The target is a DUF1488 domain-containing protein from Rhodobacterales.

Target sequence: MDIRGRDPETECYRVTLTVDGRTVTALVPERLAADTRLIGSRPSHQEAYVWMAEKQDKIEAAITQLARGTRRPRAPYDQIVLIEER

Starting antibody Fv, with heavy (HC) and light (LC) variable domains each numbered sequentially: VH: EVQLQQSGAELVKAGASVKLSCPASGLDITDYFIHWVKQRPEQGLEWIGRIYTDSGDTKFDPKFQGKATITADTSSNTAYLQLSSLTSEDTAVYYCARRKVGGFAYWGQGTTLTVSS VL: DIQMTQSSSSFSVSLGDRVTITCKATEDISNKFAWYQQKPGSAPRLLISGFSISLTGVPSRFSGSGSGKDYTLSITSLQTEDVATYYCQQAYIDSSTFGGGTKLEIK

Predicted starting complex, target first:
């Protein structure tokens, strides 16, 4: 996956992934990184980036399941949503 | 501490099948893809395939379609590689690996398979 | 299928050299790449990936760069322990391909 940047309005990171030859864009809530760290403030960009790198397999599996419609991702990765970009 | 502790060396005759194991510790295997990599003596690395152990979903390099089967047993936290119809070309070290930070950060120590005629 | 071509199969190098190893993909892989070091008798070791995160135990003299189809591994001030074979990889989840390897030898 490619981490494209933070969207401050949604408090998510934009992530792109190639699934079955096409580019899929997802929003990954930054709050998911806080669930694996000390809770008390929002994660820094570096903390979120490290968390996404550590959980890469789970995030990509969730995006792939959503893109293929095969099954719903397990919590907390069920908070990831696909978006359409122009 | 994450460890992929592969089974020991195997000596198997041509035409037979073998099943190599990759037990994991320090992680729940259902959270990850487990990859298998082949390395023949004095040769480079060849990606065989991978499994997403939560769903059982597999993908293989076309060169290994019909040769390799990848499975997992979540109750024992172990991934498996099965190779069928063994030939001398299957003599190699076989690694299991897990991706982290965009690359295979965790490797098993490798299982040496020797195929005798 | 994406193929990865390393520019040389071997380099003769001297201690203290700056070494650059290049890898070319047949398609744009969008930084989905990795570099590995392998010594005889051992599993490969991840040195660099597209996440640009420091890996524990990897000396700072190793660096990676590139984009699109072209990727490089640089070793500044080569040391004795850097004598090994180096592999590039395209690291997609549903397919992966390694380069043929580049062996560093002390001249």

All structures and binding effects here are computed predictions, and none has been measured.

## Trial 1: HC Y52W and HC R99D

HC Y52 rests against target A61, while HC R99 touches target Q56 and forms salt bridges with D57 and E60. What happens with a larger ring and a reversed charge?

The variant is expected to be a much weaker binder, and has no reliable pose. Aspartate facing two acidic residues is a likely cause, though tryptophan may also fit poorly. The starting design remains the template.

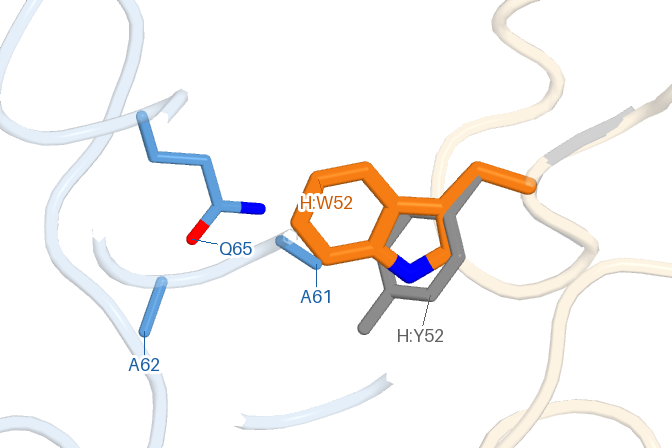
HC Y52W overlaid on the template's pose near target A61, A62 and Q65, with the old side chain gray, the new one orange and target residues blue. Throughout, dashed lines are the polar contacts of just the one model drawn; the text follows the consensus of the predictions, so the two can differ.

## Trial 2: HC S55T and LC N31T

HC S55 grazes target R71, and LC N31 has no lasting contact. What do threonines do at these positions?

The modelled interaction gets stronger. HC T55 packs against R71, and LC T31 hydrogen-bonds to target D2 and the M1 backbone, although HC Y32 and V101 lose some packing. Threonine's methyl and hydroxyl groups plausibly supply the new contacts. Both replacements enter the template.

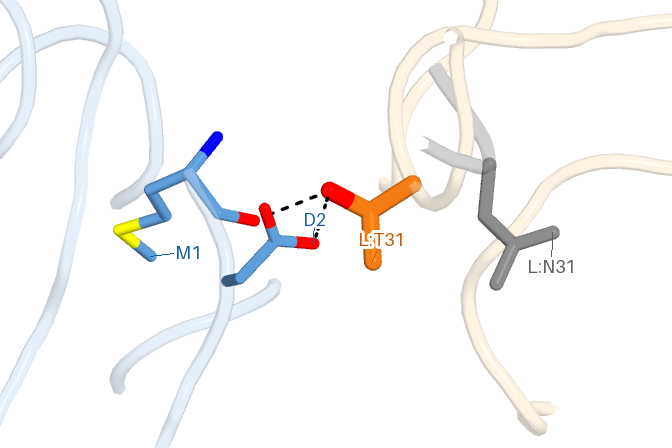
LC N31T beside target M1 and D2, with the old binder overlaid on the new pose.

## Trial 3: HC F33L and HC G102D

HC F33 packs against target D57 and A61, and its backbone hydrogen-bonds to D57. The backbone of HC G102 bonds to target Q56. How do leucine and aspartate fare here?

Together they are expected to reduce affinity sharply, and no dependable pose emerges. Leucine lacks the flat ring, and aspartate brings negative charge near target E60; either could be responsible.

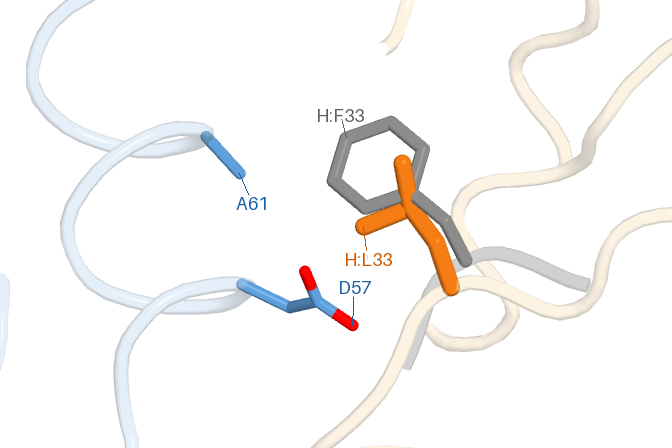
HC F33L with target D57 and A61.

## Trial 4: HC F33E and LC T31A

What if the HC F33 ring, lying on target D57 and A61, becomes an acid, while LC T31 loses the hydroxyl that bonds to target M1 and D2?

The modelled interaction gets far weaker, leaving the pose uncertain. Glutamate probably repels D57, and alanine cannot make side-chain hydrogen bonds.

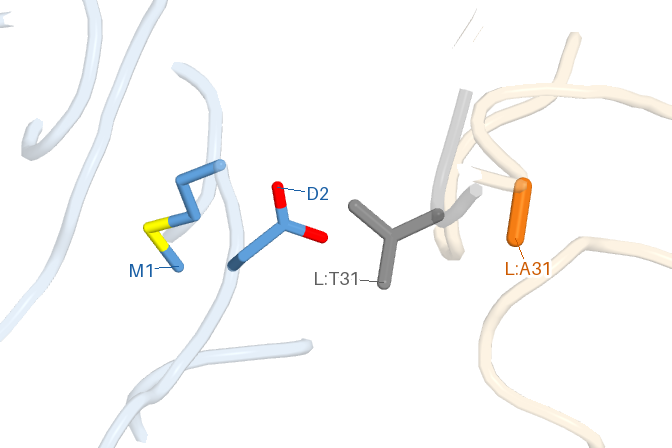
LC T31A near target M1 and D2, overlaid on the template's pose.

## Trial 5: HC F33H and LC T31L

Histidine offers target D57 and A61 a different ring, and leucine puts hydrocarbon where LC T31 bonds to target M1 and D2. How does this pair compare?

A much weaker binder is expected, with no trustworthy pose. The smaller, more polar ring may pack less well, and leucine cannot replace the hydroxyl's bonds. The template is unchanged.

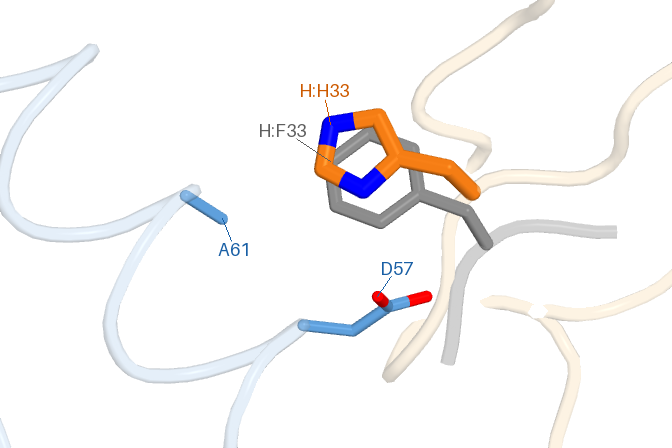
HC F33H with target D57 and A61.

## Trial 6: HC Y52F and LC T31N

In the template, HC Y52 packs against target A61 and hydrogen-bonds to K58, while LC T31 bonds to target M1 and D2. What follows from trimming tyrosine's hydroxyl and restoring asparagine?

These replacements are expected to reduce affinity. HC F52 packs against K58 and A61 without the hydrogen bond, and LC N31 again makes no lasting contact. New contacts elsewhere, including a salt bridge from LC K32 to D2, apparently fail to compensate.

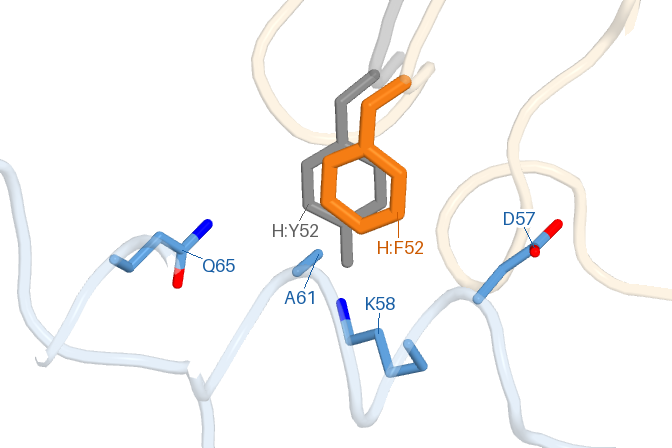
HC Y52F among target D57, K58, A61 and Q65.

## Trial 7: HC Y32E and HC F33G

HC Y32 only brushes target D57, while its neighbor F33 lies against D57 and A61. What is the effect of exchanging both rings?

The modelled interaction becomes much weaker, and the binder cannot be placed with confidence. Glycine leaves no side chain to pack, and glutamate probably sits badly near target E54 and D57.

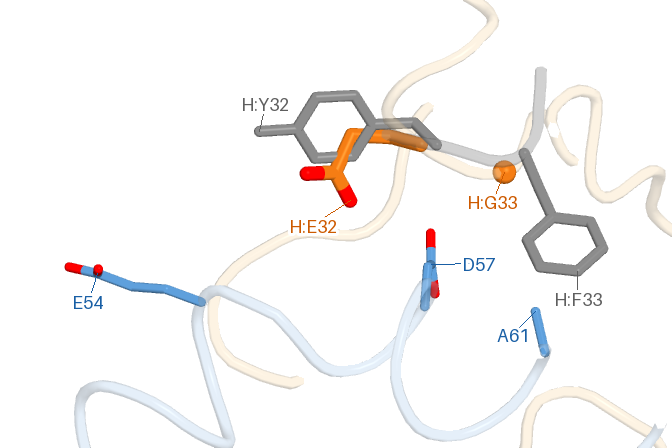
HC Y32E and F33G near target E54, D57 and A61.

## Trial 8: HC G102N and LC K32Q

HC G102 bonds to target Q56 through its backbone, and LC K32 now just grazes target T18. What do two neutral amides do?

They are expected to enhance affinity greatly. HC N102 keeps the backbone bond and adds hydrogen bonds to Q56 and the target M1 backbone, while LC Q32 only brushes target M1 and L17.

Other contacts shift too. HC Y32 and R98 engage target E54, HC D31 moves its salt bridge from target K58 to K55, and LC T31 loses its bond to M1. Asparagine's bridging of two target segments is a plausible explanation, though its share is not isolated. Both replacements join the template.

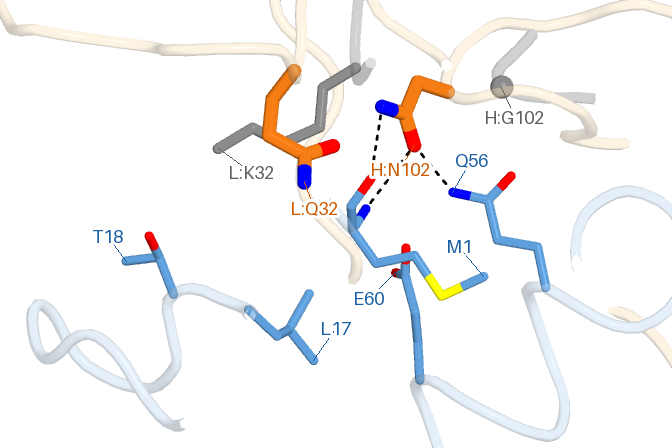
HC G102N and LC K32Q with target M1, L17, T18, Q56 and E60.

## Trial 9: HC N102K and LC Y92R

HC N102 links target M1 and Q56, and LC Y92 packs against target T18. How do two positive side chains fare?

This variant is expected to be a weaker binder. HC K102 still bonds to M1 and gains a salt bridge with target D2, and LC R92 still touches T18. However, position 102 lets go of Q56, and HC R98 and K100 lose their salt bridges with target E54, which may outweigh the gain.

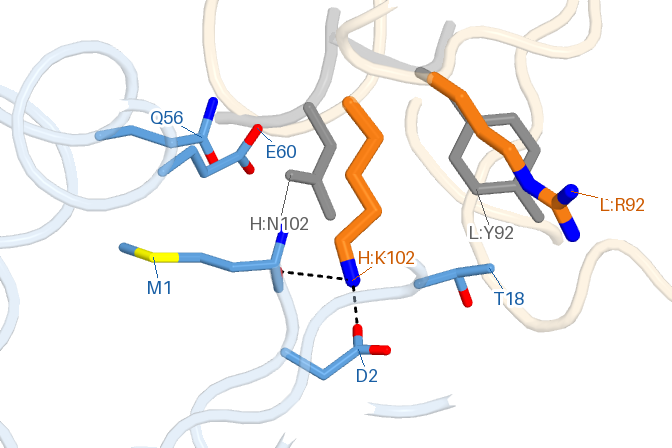
HC N102K and LC Y92R with target M1, D2, T18, Q56 and E60.

## Trial 10: HC F33K and LC D94Q

HC F33 covers target D57 and A61. LC D94 pairs with target R68 but also lies near the acidic D20. What comes of adding a positive charge at one site and removing a negative one at the other?

The modelled interaction weakens greatly, with no reliable pose. Any attraction between lysine and D57 may be poor compensation for the ring, and glutamine cannot form the R68 salt bridge.

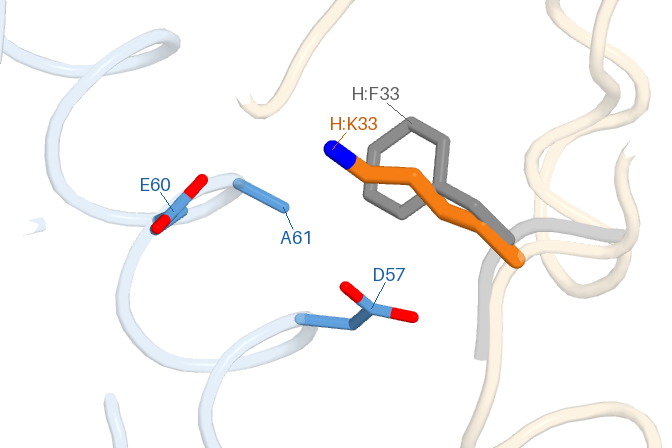
HC F33K near target D57, E60 and A61, overlaid on the template's pose.

## Trial 11: HC D31I and LC I53V

HC D31 forms a salt bridge with target K55 and touches K58, while LC I53 packs against target Y49. What do isoleucine and the shorter valine do in their places?

The pair is expected to reduce affinity heavily, and the pose is unresolved. Isoleucine offers the lysines no countercharge, and valine may reach Y49 less well.

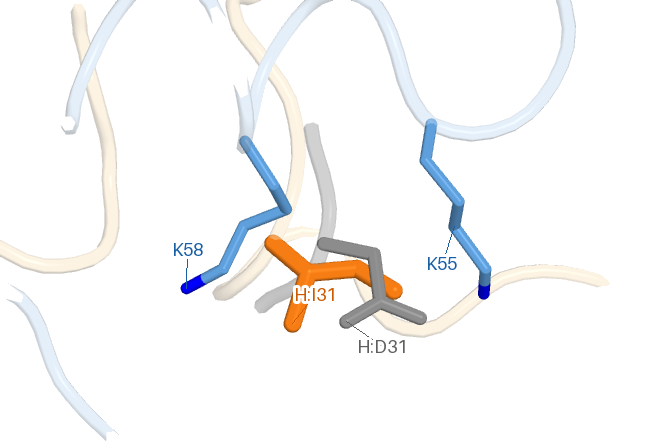
HC D31I beside target K55 and K58.

## Trial 12: HC D31I and HC Y32L

HC D31 pairs with target K55, and HC Y32 hydrogen-bonds to target E54. How does the loop fare with aliphatic side chains at both positions?

It is expected to give a far weaker binder, again without a dependable pose. Both trials containing D31I end this way, suggesting that this charged patch needs polar partners, although each has a second replacement.

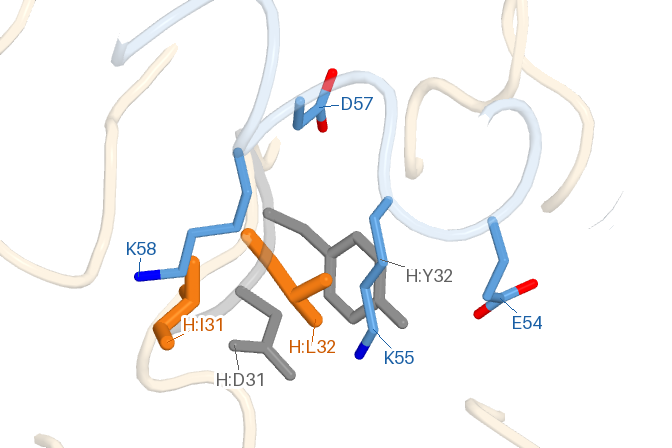
HC D31I and Y32L near target E54, K55, D57 and K58, overlaid on the template's pose.

## Trial 13: HC K100L and LC D94E

HC K100 packs against target A53 and pairs with E54, while LC D94 pairs with target R68. What happens when the first turns hydrophobic and the second grows longer?

The modelled interaction gets weaker. HC L100 merely skims target A53, E54 and Q56. LC E94 keeps the R68 salt bridge and avoids the close approach to target D20, so losing lysine's contacts seems the likelier cause.

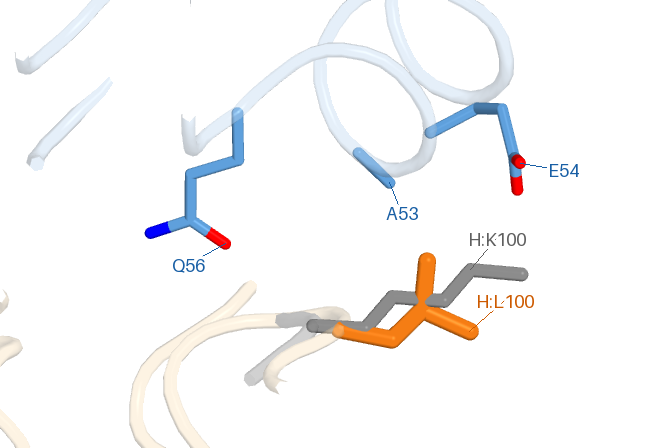
HC K100L with target A53, E54 and Q56.

## Trial 14: HC N102G and LC S30G

HC N102 bonds to target M1 and Q56, whereas LC S30 has no persistent contact. What do glycines do here?

They are expected to reduce affinity substantially. HC G102 keeps only the backbone bond to Q56, and LC G30 grazes target D2. HC D57 gains a salt bridge with target R68, but HC D31, Y32 and R98 lose their links to target K55 and E54. This undoes much of trial 8 with LC Q32 still present, pointing to N102, though S30G may contribute.

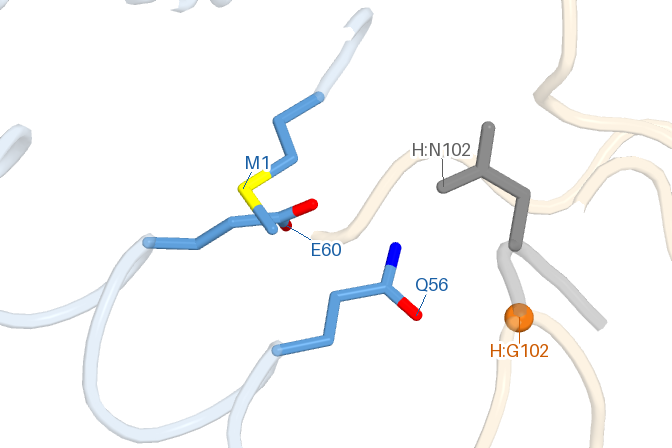
HC N102G near target M1, Q56 and E60.

## Trial 15: HC N102L and LC T31K

HC N102 bridges target M1 and Q56, and LC T31 now packs against target D2. What about a similarly sized leucine at the first site and lysine at the second?

The result is expected to be a much weaker binder. HC L102 packs against Q56 and keeps the backbone bond, but cannot make the amide's bonds. LC K31 finds no steady partner despite the nearby acid, and HC K100, LC F51 and LC S52 lose some packing. Matching size at position 102 is apparently not enough.

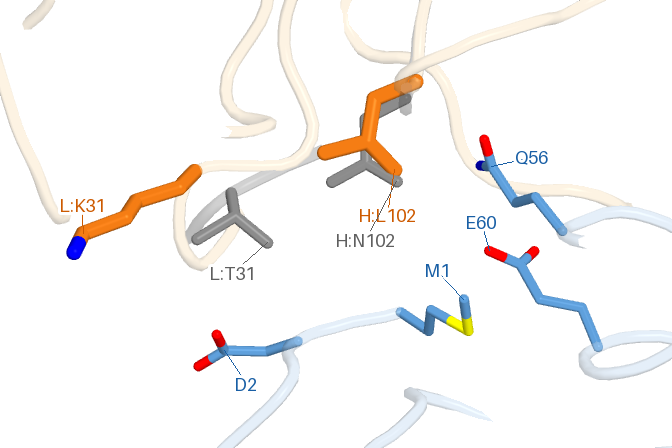
HC N102L and LC T31K with target M1, D2, Q56 and E60.

## What the predictions favor

The best design comes from trial 8 and carries HC S55T, HC G102N, LC N31T and LC K32Q. It is expected to be a much stronger binder than the starting design.

Its sequence: VH: EVQLQQSGAELVKAGASVKLSCPASGLDITDYFIHWVKQRPEQGLEWIGRIYTDTGDTKFDPKFQGKATITADTSSNTAYLQLSSLTSEDTAVYYCARRKVNGFAYWGQGTTLTVSS VL: DIQMTQSSSSFSVSLGDRVTITCKATEDISTQFAWYQQKPGSAPRLLISGFSISLTGVPSRFSGSGSGKDYTLSITSLQTEDVATYYCQQAYIDSSTFGGGTKLEIK

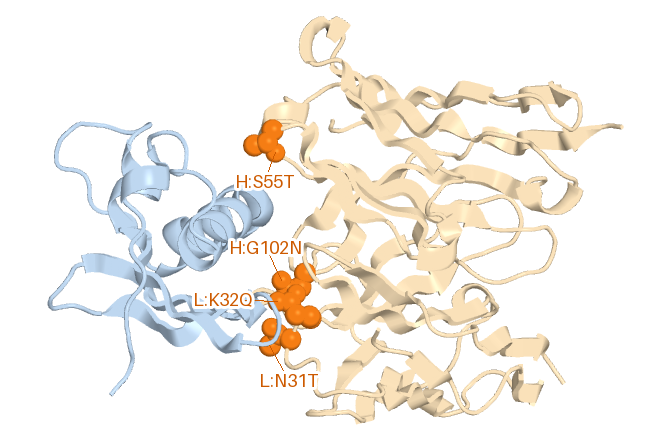
The final complex, with the target pale blue, the binder pale orange and side chains that differ from the start as orange spheres.

The modelled interface centers on the target's helical stretch from Y49 to R68 and on its N-terminus. Because replacements came in pairs, individual preferences are inferences.

The predictions favor aromatic rings at HC F33 and Y52 against target A61, an amide at HC N102 linking target M1 and Q56, and a small threonine at LC T31 beside target D2. LC F51 and I53, near target I3 and Y49 respectively, supply hydrophobic packing. Charges are best matched locally: HC R98 and K100 with target E54, which HC Y32 also hydrogen-bonds; HC R99 with target E60; HC D31 with target K55; HC D54 with target K58 and R74; and LC D94 with target R68.

The predictions argue against replacing HC F33, putting acids near target E54, D57 or E60, and trading polar partners for aliphatic side chains. They also discourage lysine at HC 102 or LC 31, even with the acidic target D2 close by.